# Reading an Antibody Interface, One Mutation at a Time

The target is the insertion element IS402-like domain-containing protein from Luteibacter, and the binder is an antibody Fv made of a VH and a VL chain. No laboratory measurements stand behind this text: the structures and the binding effects are all computational predictions.

Target sequence: MINDELWQQLAESLPGVPWGRKLHGKRDRAVFEVMAYLAVNGGHWFDVAPGGAGPSGLLCWRRYLAWREAGAWPELWRTLHAGLLAMGHGVAPRVPGHAVADMAPASFWASQRRSDAVAEAAG

Starting design: VH: QVQLQQPGTDLVKPGASVKLSCKASGYTDTFDFFHWVKQRPGQGLEWIGNIIPGFGEVNQNEKFKNKATLTVDKSSSTAYMHLSSLTSEDSAVYYCAIRLDGVSYWGQGTTLTVSS VL: DIVMTQSQKFMSTSVGDRVSVTCKASQNIGHLLAWYQQKPGQSPKALIYSASYRASGVPDRFTGSGSGTDFTLTISDVQSEDLTEYFCEQKYNGIPTFGGGTKLEIK

Residues are numbered sequentially along each chain, not by an antibody scheme.

In the starting model, VH sits along a target helix. F31, F33 and F55 pack around the target's W61 and L65, while E57 forms a salt bridge with R62, D32 one with R68, and R99 one with E69. N59 reaches the target's W19. VL covers the neighboring loops: L32 packs on P15 and A72, Y92 on P15 and G16, and K91 on A70. S50 hydrogen-bonds to the backbone of G71, and Y53 to E75.

Each trial changes the baseline, meaning the best design so far. A mutation is carried forward only if its trial replaces the baseline.

## Trial 1

Q: What happens when VH E57W (CDR-H2), VL L32V (CDR-L1) and VL K91Y (CDR-L3) are made together?

A: Computed binding goes down sharply, and the starting design remains the baseline. Before the change, E57 pairs with the target's R62, L32 packs on P15 and A72, and K91 packs on A70. The new complex is not predicted clearly enough to read its contacts. Tryptophan has no negative charge to offer R62, which may contribute, but three mutations arrive together and none can be singled out.

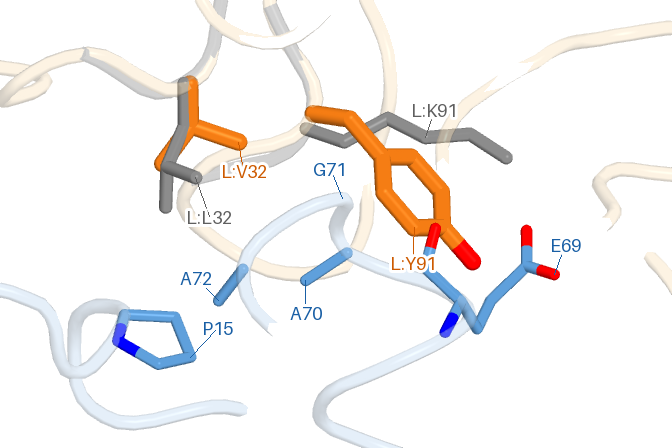
Close-up of VL L32V and K91Y laid onto the earlier design's pose, with old side chains gray, new ones orange, and target residues P15, E69, A70, G71 and A72 blue. Only one of the repeated predictions is pictured each time, with dashes for its possible hydrogen bonds; the text follows the consensus of the predictions, so the two can differ.

## Trial 2

Q: What do VH E57D (CDR-H2) and VL Y53N (CDR-L2) do as a pair?

A: Predicted binding is stronger, so this design becomes the baseline. D57 keeps the salt bridge with the target's R62, as expected from a shorter side chain with the same charge. N53 makes no lasting contact, whereas Y53 had hydrogen-bonded to E75, and VL S50 loses its hydrogen bond to the backbone of G71. The gain therefore comes despite fewer listed contacts, and the pair does not show which mutation is responsible.

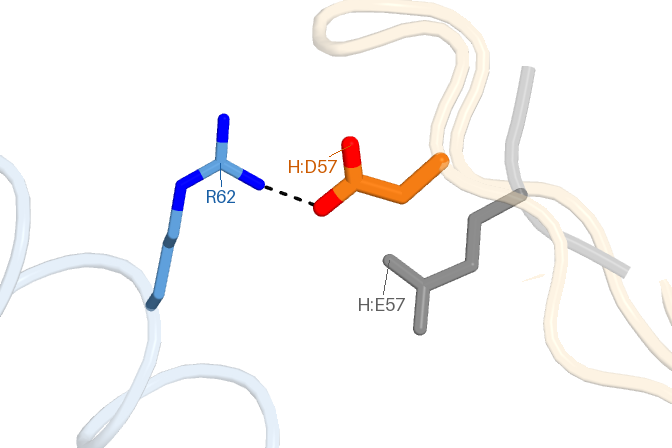
Close-up of VH E57D with the target's R62.

## Trial 3

Q: What is the effect of VH F31G, in CDR-H1?

A: The mutation is predicted to be damaging, and the baseline stays. F31 packs on the target's W61 and L65, and its backbone hydrogen-bonds to R68. G31 only grazes L65 and R68, and nearby VH F55 also loses its packing on L65. A new contact between VL I95 and W19 does not make up for this. The likely reason is that glycine has no side chain to cover this greasy patch.

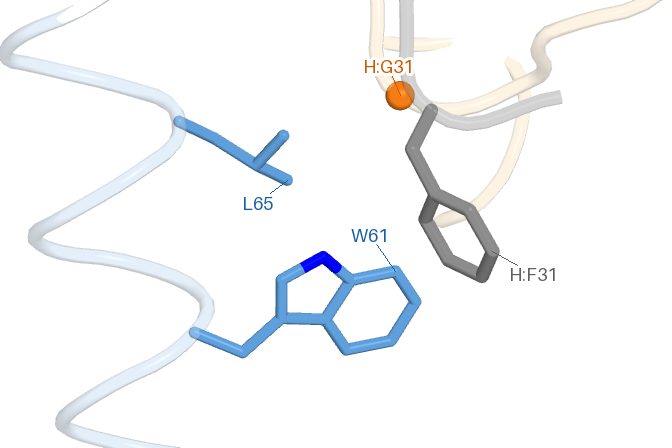
Close-up of VH F31G with target residues W61 and L65.

## Trial 4

Q: How does VH N59D, in CDR-H2, fare?

A: Predicted affinity is much lower, and the baseline is unchanged. N59 packs on the target's W19. With D59 the model no longer settles on a reliable arrangement, so there are no new contacts to compare. The swap is close in size but adds a negative charge, and a charge may be poorly suited to a place beside an aromatic ring.

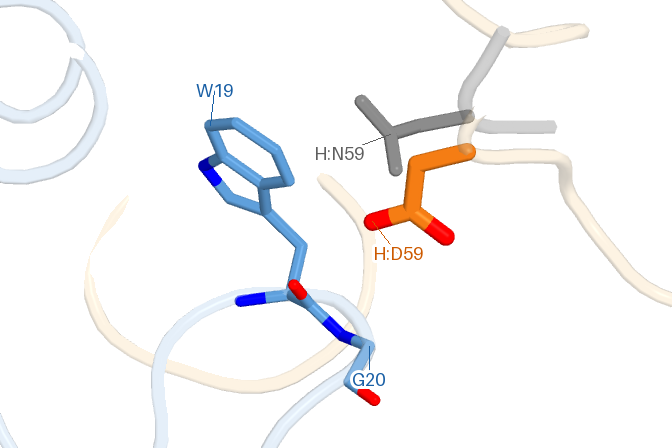
Close-up of VH N59D with target residues W19 and G20.

## Trial 5

Q: What follows from combining VH F33W (CDR-H1) with VL Y92H and VL G94A (both CDR-L3)?

A: The combination is strongly disfavored by the calculation, and the baseline holds. F33 packs on the target's L65 and E69. Y92 packs on P15 and G16 and shares a backbone-to-backbone hydrogen bond with G16, while G94 makes only a slight contact with P18. The mutated complex has no dependable predicted pose, so the contacts cannot say which of the three changes does the harm.

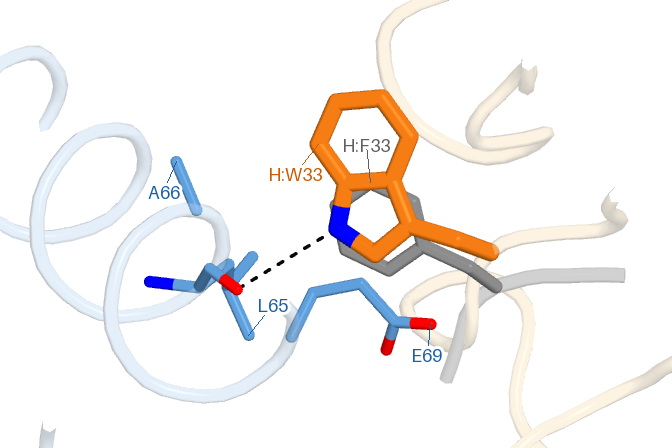
Close-up of VH F33W with target residues L65, A66 and E69.

## Trial 6

Q: What does VH D29Q, in CDR-H1, change?

A: Computed binding goes down, and the baseline is kept. D29 lies at the edge of the contact with the target's R68, and Q29 makes no lasting contact. Around it, F31 loses its backbone hydrogen bond to R68 and F55 its packing on L65, while VL I95 gains packing on W19. Glutamine is neutral, so a plausible cause is the loss of a negative charge near a positive one.

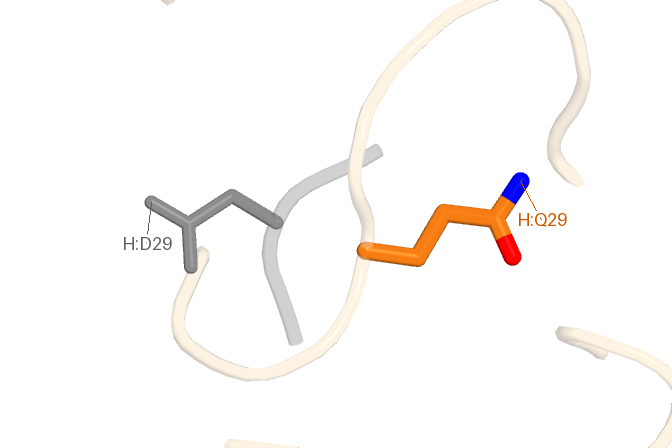
Close-up of VH D29Q with the old binder laid onto the new pose; no target residue is close enough to be drawn.

## Trial 7

Q: What does VH D32N do, also in CDR-H1?

A: This mutation is predicted to be advantageous, and N32 enters the baseline. D32 forms a salt bridge with the target's R68; N32 replaces it with a hydrogen bond to the same residue. The contacts alone do not explain why that should be better. One possibility is that a neutral amide gives up less than a charged group when it leaves water, while still satisfying R68.

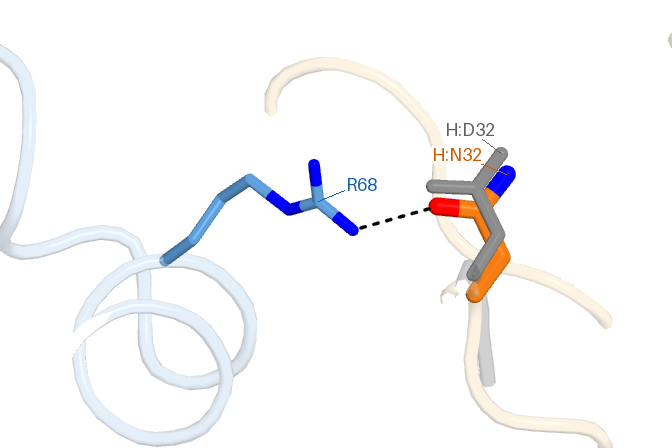
Close-up of VH D32N with the target's R68.

## Trial 8

Q: At the CDR-H2 position that now holds aspartate, what does VH D57K do?

A: Predicted binding is far weaker, and D57 stays in the baseline. D57 forms a salt bridge with the target's R62. K57 loses it and places a positive charge near another positive residue, R21. VH F55 also gives up its packing on L65. Charge is the simplest explanation: an attraction is removed and a repulsion is added.

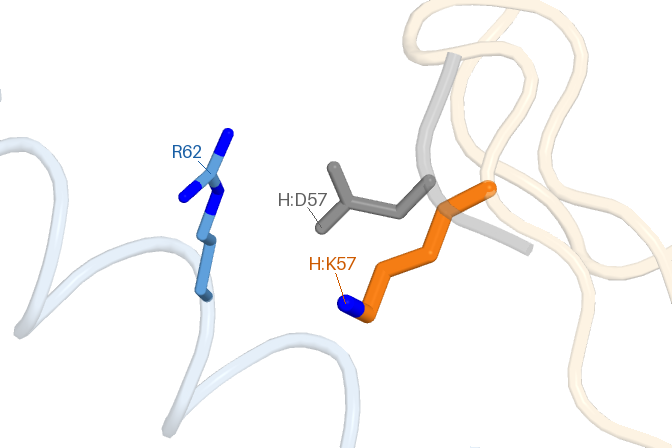
Close-up of VH D57K with the target's R62.

## Trial 9

Q: What is the result of VH R99P, in CDR-H3?

A: It is predicted to be severely damaging, and the baseline does not change. R99 packs on the target's E69 and forms a salt bridge with it. P99 hardly makes contact with E69, and both F31 and F55 lose their packing on L65. Proline carries no charge to answer the glutamate, which probably accounts for at least part of the loss.

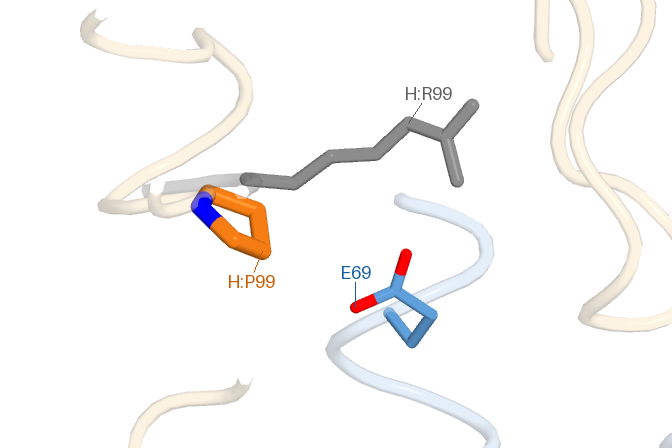
Close-up of VH R99P with the target's E69.

## Trial 10

Q: What happens with VL L32G, in CDR-L1, on its own?

A: Predicted affinity falls steeply, and L32 remains in the baseline. L32 packs on the target's P15, G71 and A72. With G32 the complex is not modelled with confidence, so its contacts cannot be described. As a single mutation, it ties the loss to this position, and the likely reason is the missing greasy side chain between the two target loops.

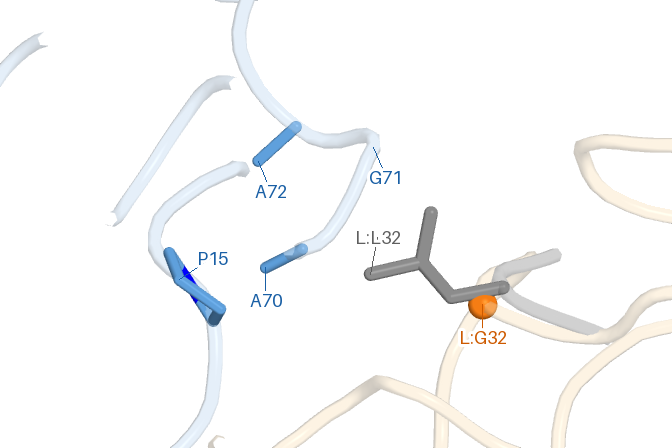
Close-up of VL L32G with target residues P15, A70, G71 and A72.

## Trial 11

Q: What do VH F33L (CDR-H1), VL L32Y (CDR-L1) and VL Y92N (CDR-L3) do together?

A: The calculation strongly disfavors the trio, and the baseline stands. Many contacts survive. L33 still packs on the target's L65 and E69 and adds W19; Y32 packs on P15, A70 and A72 and hydrogen-bonds to the backbone of S13; N92 keeps P15 and its bonding with G16. The losses lie nearby: F55 leaves R62 and L65, and VL K91 leaves A70. This tally does not account for so large a drop, nor does it identify a culprit.

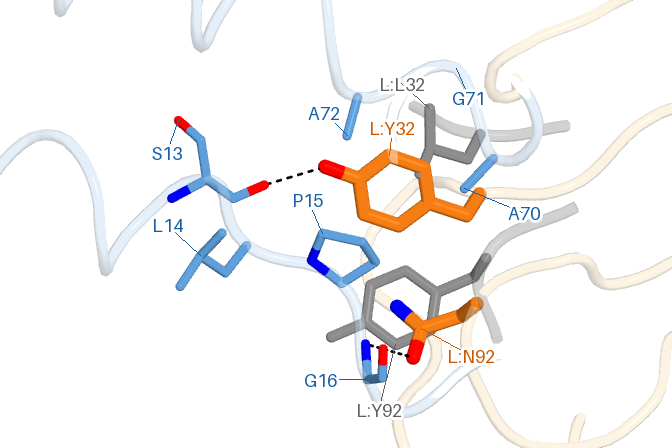
Close-up of VL L32Y and Y92N with target residues S13, L14, P15, G16, A70, G71 and A72.

## Trial 12

Q: What comes of pairing VH F33W (CDR-H1) with VL L32A (CDR-L1)?

A: Computed binding drops heavily, and the baseline is retained. W33 looks well placed: it packs on the target's L65, A66 and E69 and hydrogen-bonds to the backbone of L65. A32, however, has no lasting contact where L32 had packed on P15, G71 and A72, and VL Y92 loses its backbone bond with G16. Alanine may simply be too small to fill the leucine's place, though the effect of W33 is not isolated.

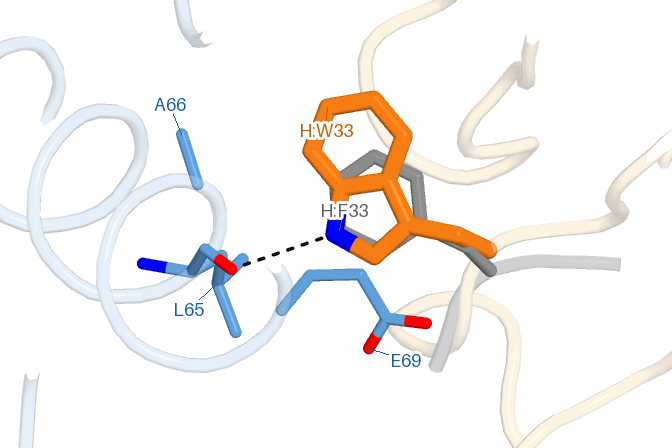
Close-up of VH F33W with target residues L65, A66 and E69.

## Trial 13

Q: How does VL K91R, in CDR-L3, compare?

A: It is favored by the calculation, and R91 joins the baseline. Both K91 and R91 pack on the target's A70, and both are positively charged, so the local picture hardly changes. The one listed gain is elsewhere, where VH R99 hydrogen-bonds to the backbone of E69. Arginine's larger side chain may cover A70 a little better, but the contacts do not establish this.

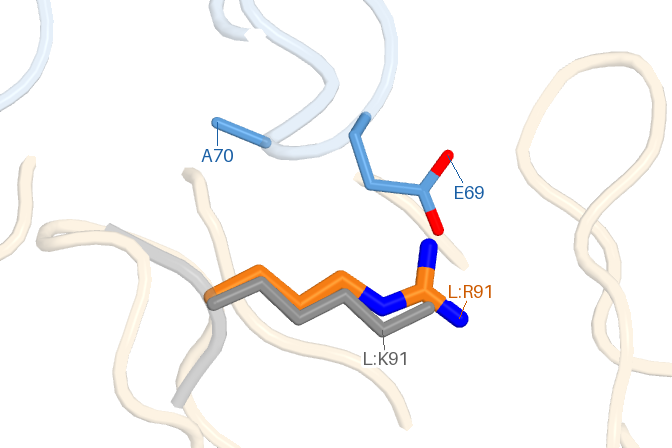
Close-up of VL K91R with target residues E69 and A70.

## Trial 14

Q: What do VH F31G (CDR-H1), G54I (CDR-H2) and D101N (CDR-H3) do in combination?

A: Predicted binding is stronger, and all three mutations enter the baseline. G31 gives up F31's packing on the target's W61 and L65 but keeps the backbone hydrogen bond to R68. I54 now packs on W61 and L65, where G54 had no lasting contact. Residue 101 touches nothing steadily in either form. Since F31G alone is predicted to be harmful in trial 3, the greasy I54 plausibly makes up for the lost phenylalanine; the share due to N101 is unknown.

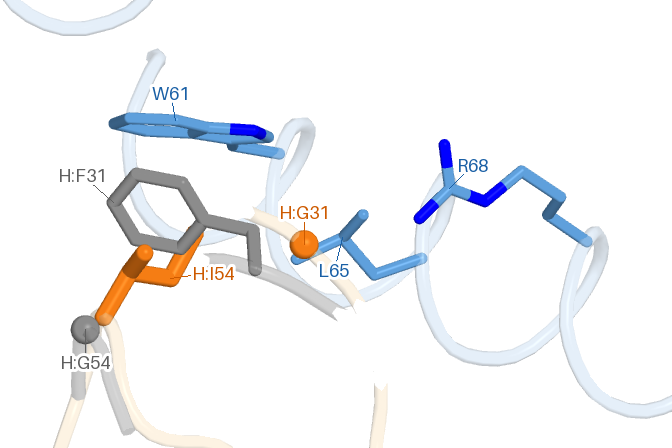
Close-up of VH F31G and G54I with target residues W61, L65 and R68.

## Trial 15

Q: What is the outcome of VH G31S (CDR-H1), VL L32G (CDR-L1) and VL I95V (CDR-L3)?

A: Predicted affinity is much lower, and the baseline remains. The binder shifts on the target. S31 packs on W61 but loses the backbone bond to R68, G32 loses the leucine's contacts, and V95 still packs on P18. VH D29 loses a salt bridge with R68, and I54 and F55 leave L65. L32G is enough to cause a large predicted loss by itself in trial 10, so it may weigh heavily here, but the other two are not separated.

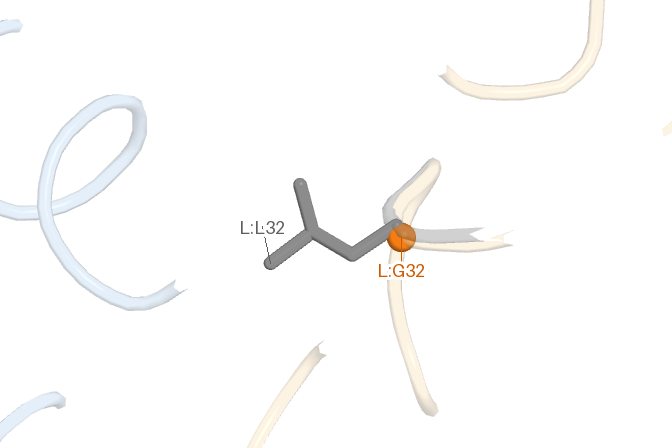
Close-up of VL L32G with the old binder laid onto the new pose; no target residue is close enough to be drawn.

## Trial 16

Q: What does VL Y92P, in CDR-L3, do?

A: Computed binding goes down, and Y92 is kept. P92 retains the backbone-to-backbone hydrogen bond with the target's G16 but loses the packing on P15 and G16. Elsewhere, VH R99 loses its salt bridge with E69 and I54 its packing on L65. New contacts, including a hydrogen bond from VH N59 to R21, do not offset this. Proline lacks tyrosine's broad aromatic ring, a likely reason for the lost packing.

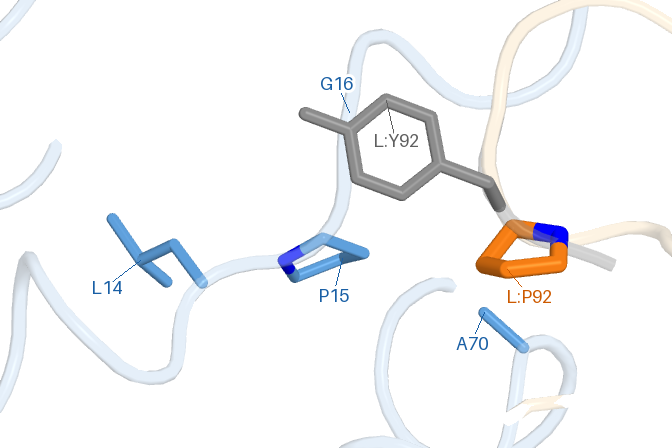
Close-up of VL Y92P with target residues L14, P15, G16 and A70.

## Trial 17

Q: And VL N93Y, next door in CDR-L3?

A: Predicted binding is weaker, and the baseline is not replaced. Both N93 and Y93 pack on the target's G16. The differences are around them: VH R99 loses its salt bridge with E69, H35 its packing on E69, and VL L32 its contact with A70, while F33 and W47 gain packing on W19. The bulkier tyrosine may disturb neighbors that already fit.

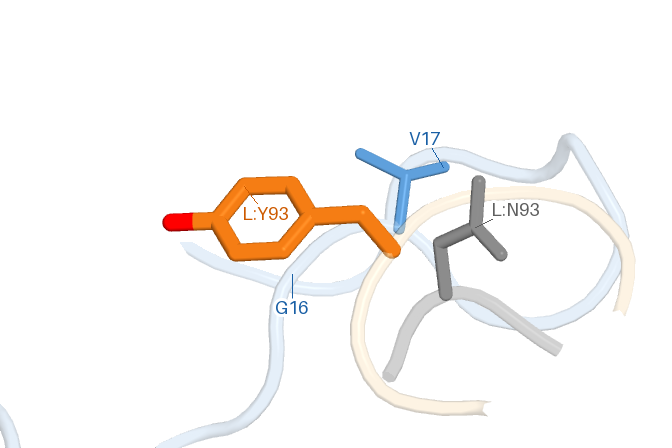
Close-up of VL N93Y with target residues G16 and V17.

## The final design

The best design overall is the one from trial 14, predicted to bind far more strongly than the start. It carries VH F31G, D32N, G54I, E57D and D101N, with VL Y53N and K91R.

Final design: VH: QVQLQQPGTDLVKPGASVKLSCKASGYTDTGNFFHWVKQRPGQGLEWIGNIIPIFGDVNQNEKFKNKATLTVDKSSSTAYMHLSSLTSEDSAVYYCAIRLNGVSYWGQGTTLTVSS VL: DIVMTQSQKFMSTSVGDRVSVTCKASQNIGHLLAWYQQKPGQSPKALIYSASNRASGVPDRFTGSGSGTDFTLTISDVQSEDLTEYFCEQRYNGIPTFGGGTKLEIK

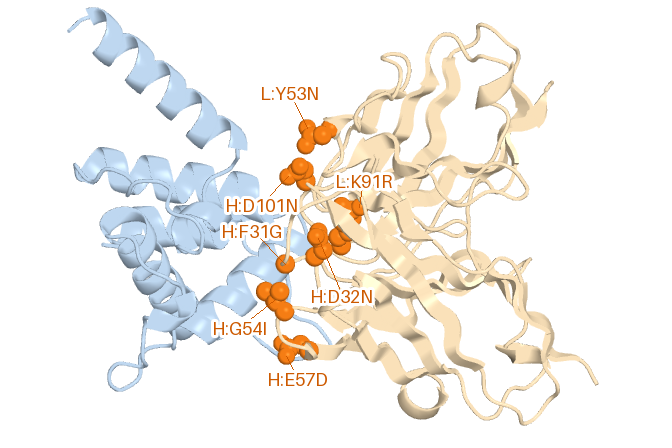
The whole final complex, with the target pale blue, the binder pale orange, and side chains that differ from the start shown as orange spheres.

## What this target wants from a binder

On the helix, the predictions favor greasy side chains over the target's W61 and L65, supplied in the final design by VH F33, I54 and F55. Glycine at VH 31 is disfavored alone but accepted alongside I54. F33 is best left in place for now: leucine and tryptophan appear there only in losing combinations, so neither is judged on its own.

Around that patch, charge matters. VH 57 should be acidic to pair with the target's R62, and lysine there is to be avoided. VH R99 should stay, to answer E69. Near R68, the predictions favor keeping the acid at VH 29 but prefer the neutral asparagine at VH 32, so more charge is not always better. At VH 59, facing W19, asparagine is preferred to aspartate.

On the loops, VL L32 is the position to protect. Glycine alone is strongly disfavored, and valine, tyrosine and alanine each appear only in combinations that lose. VL 92 favors tyrosine against P15 and G16, with proline worse, and VL 93 favors asparagine over the bulkier tyrosine. VL 91 favors arginine over lysine beside A70. The roles of VL N53 and VH N101 remain open, since neither is tested alone.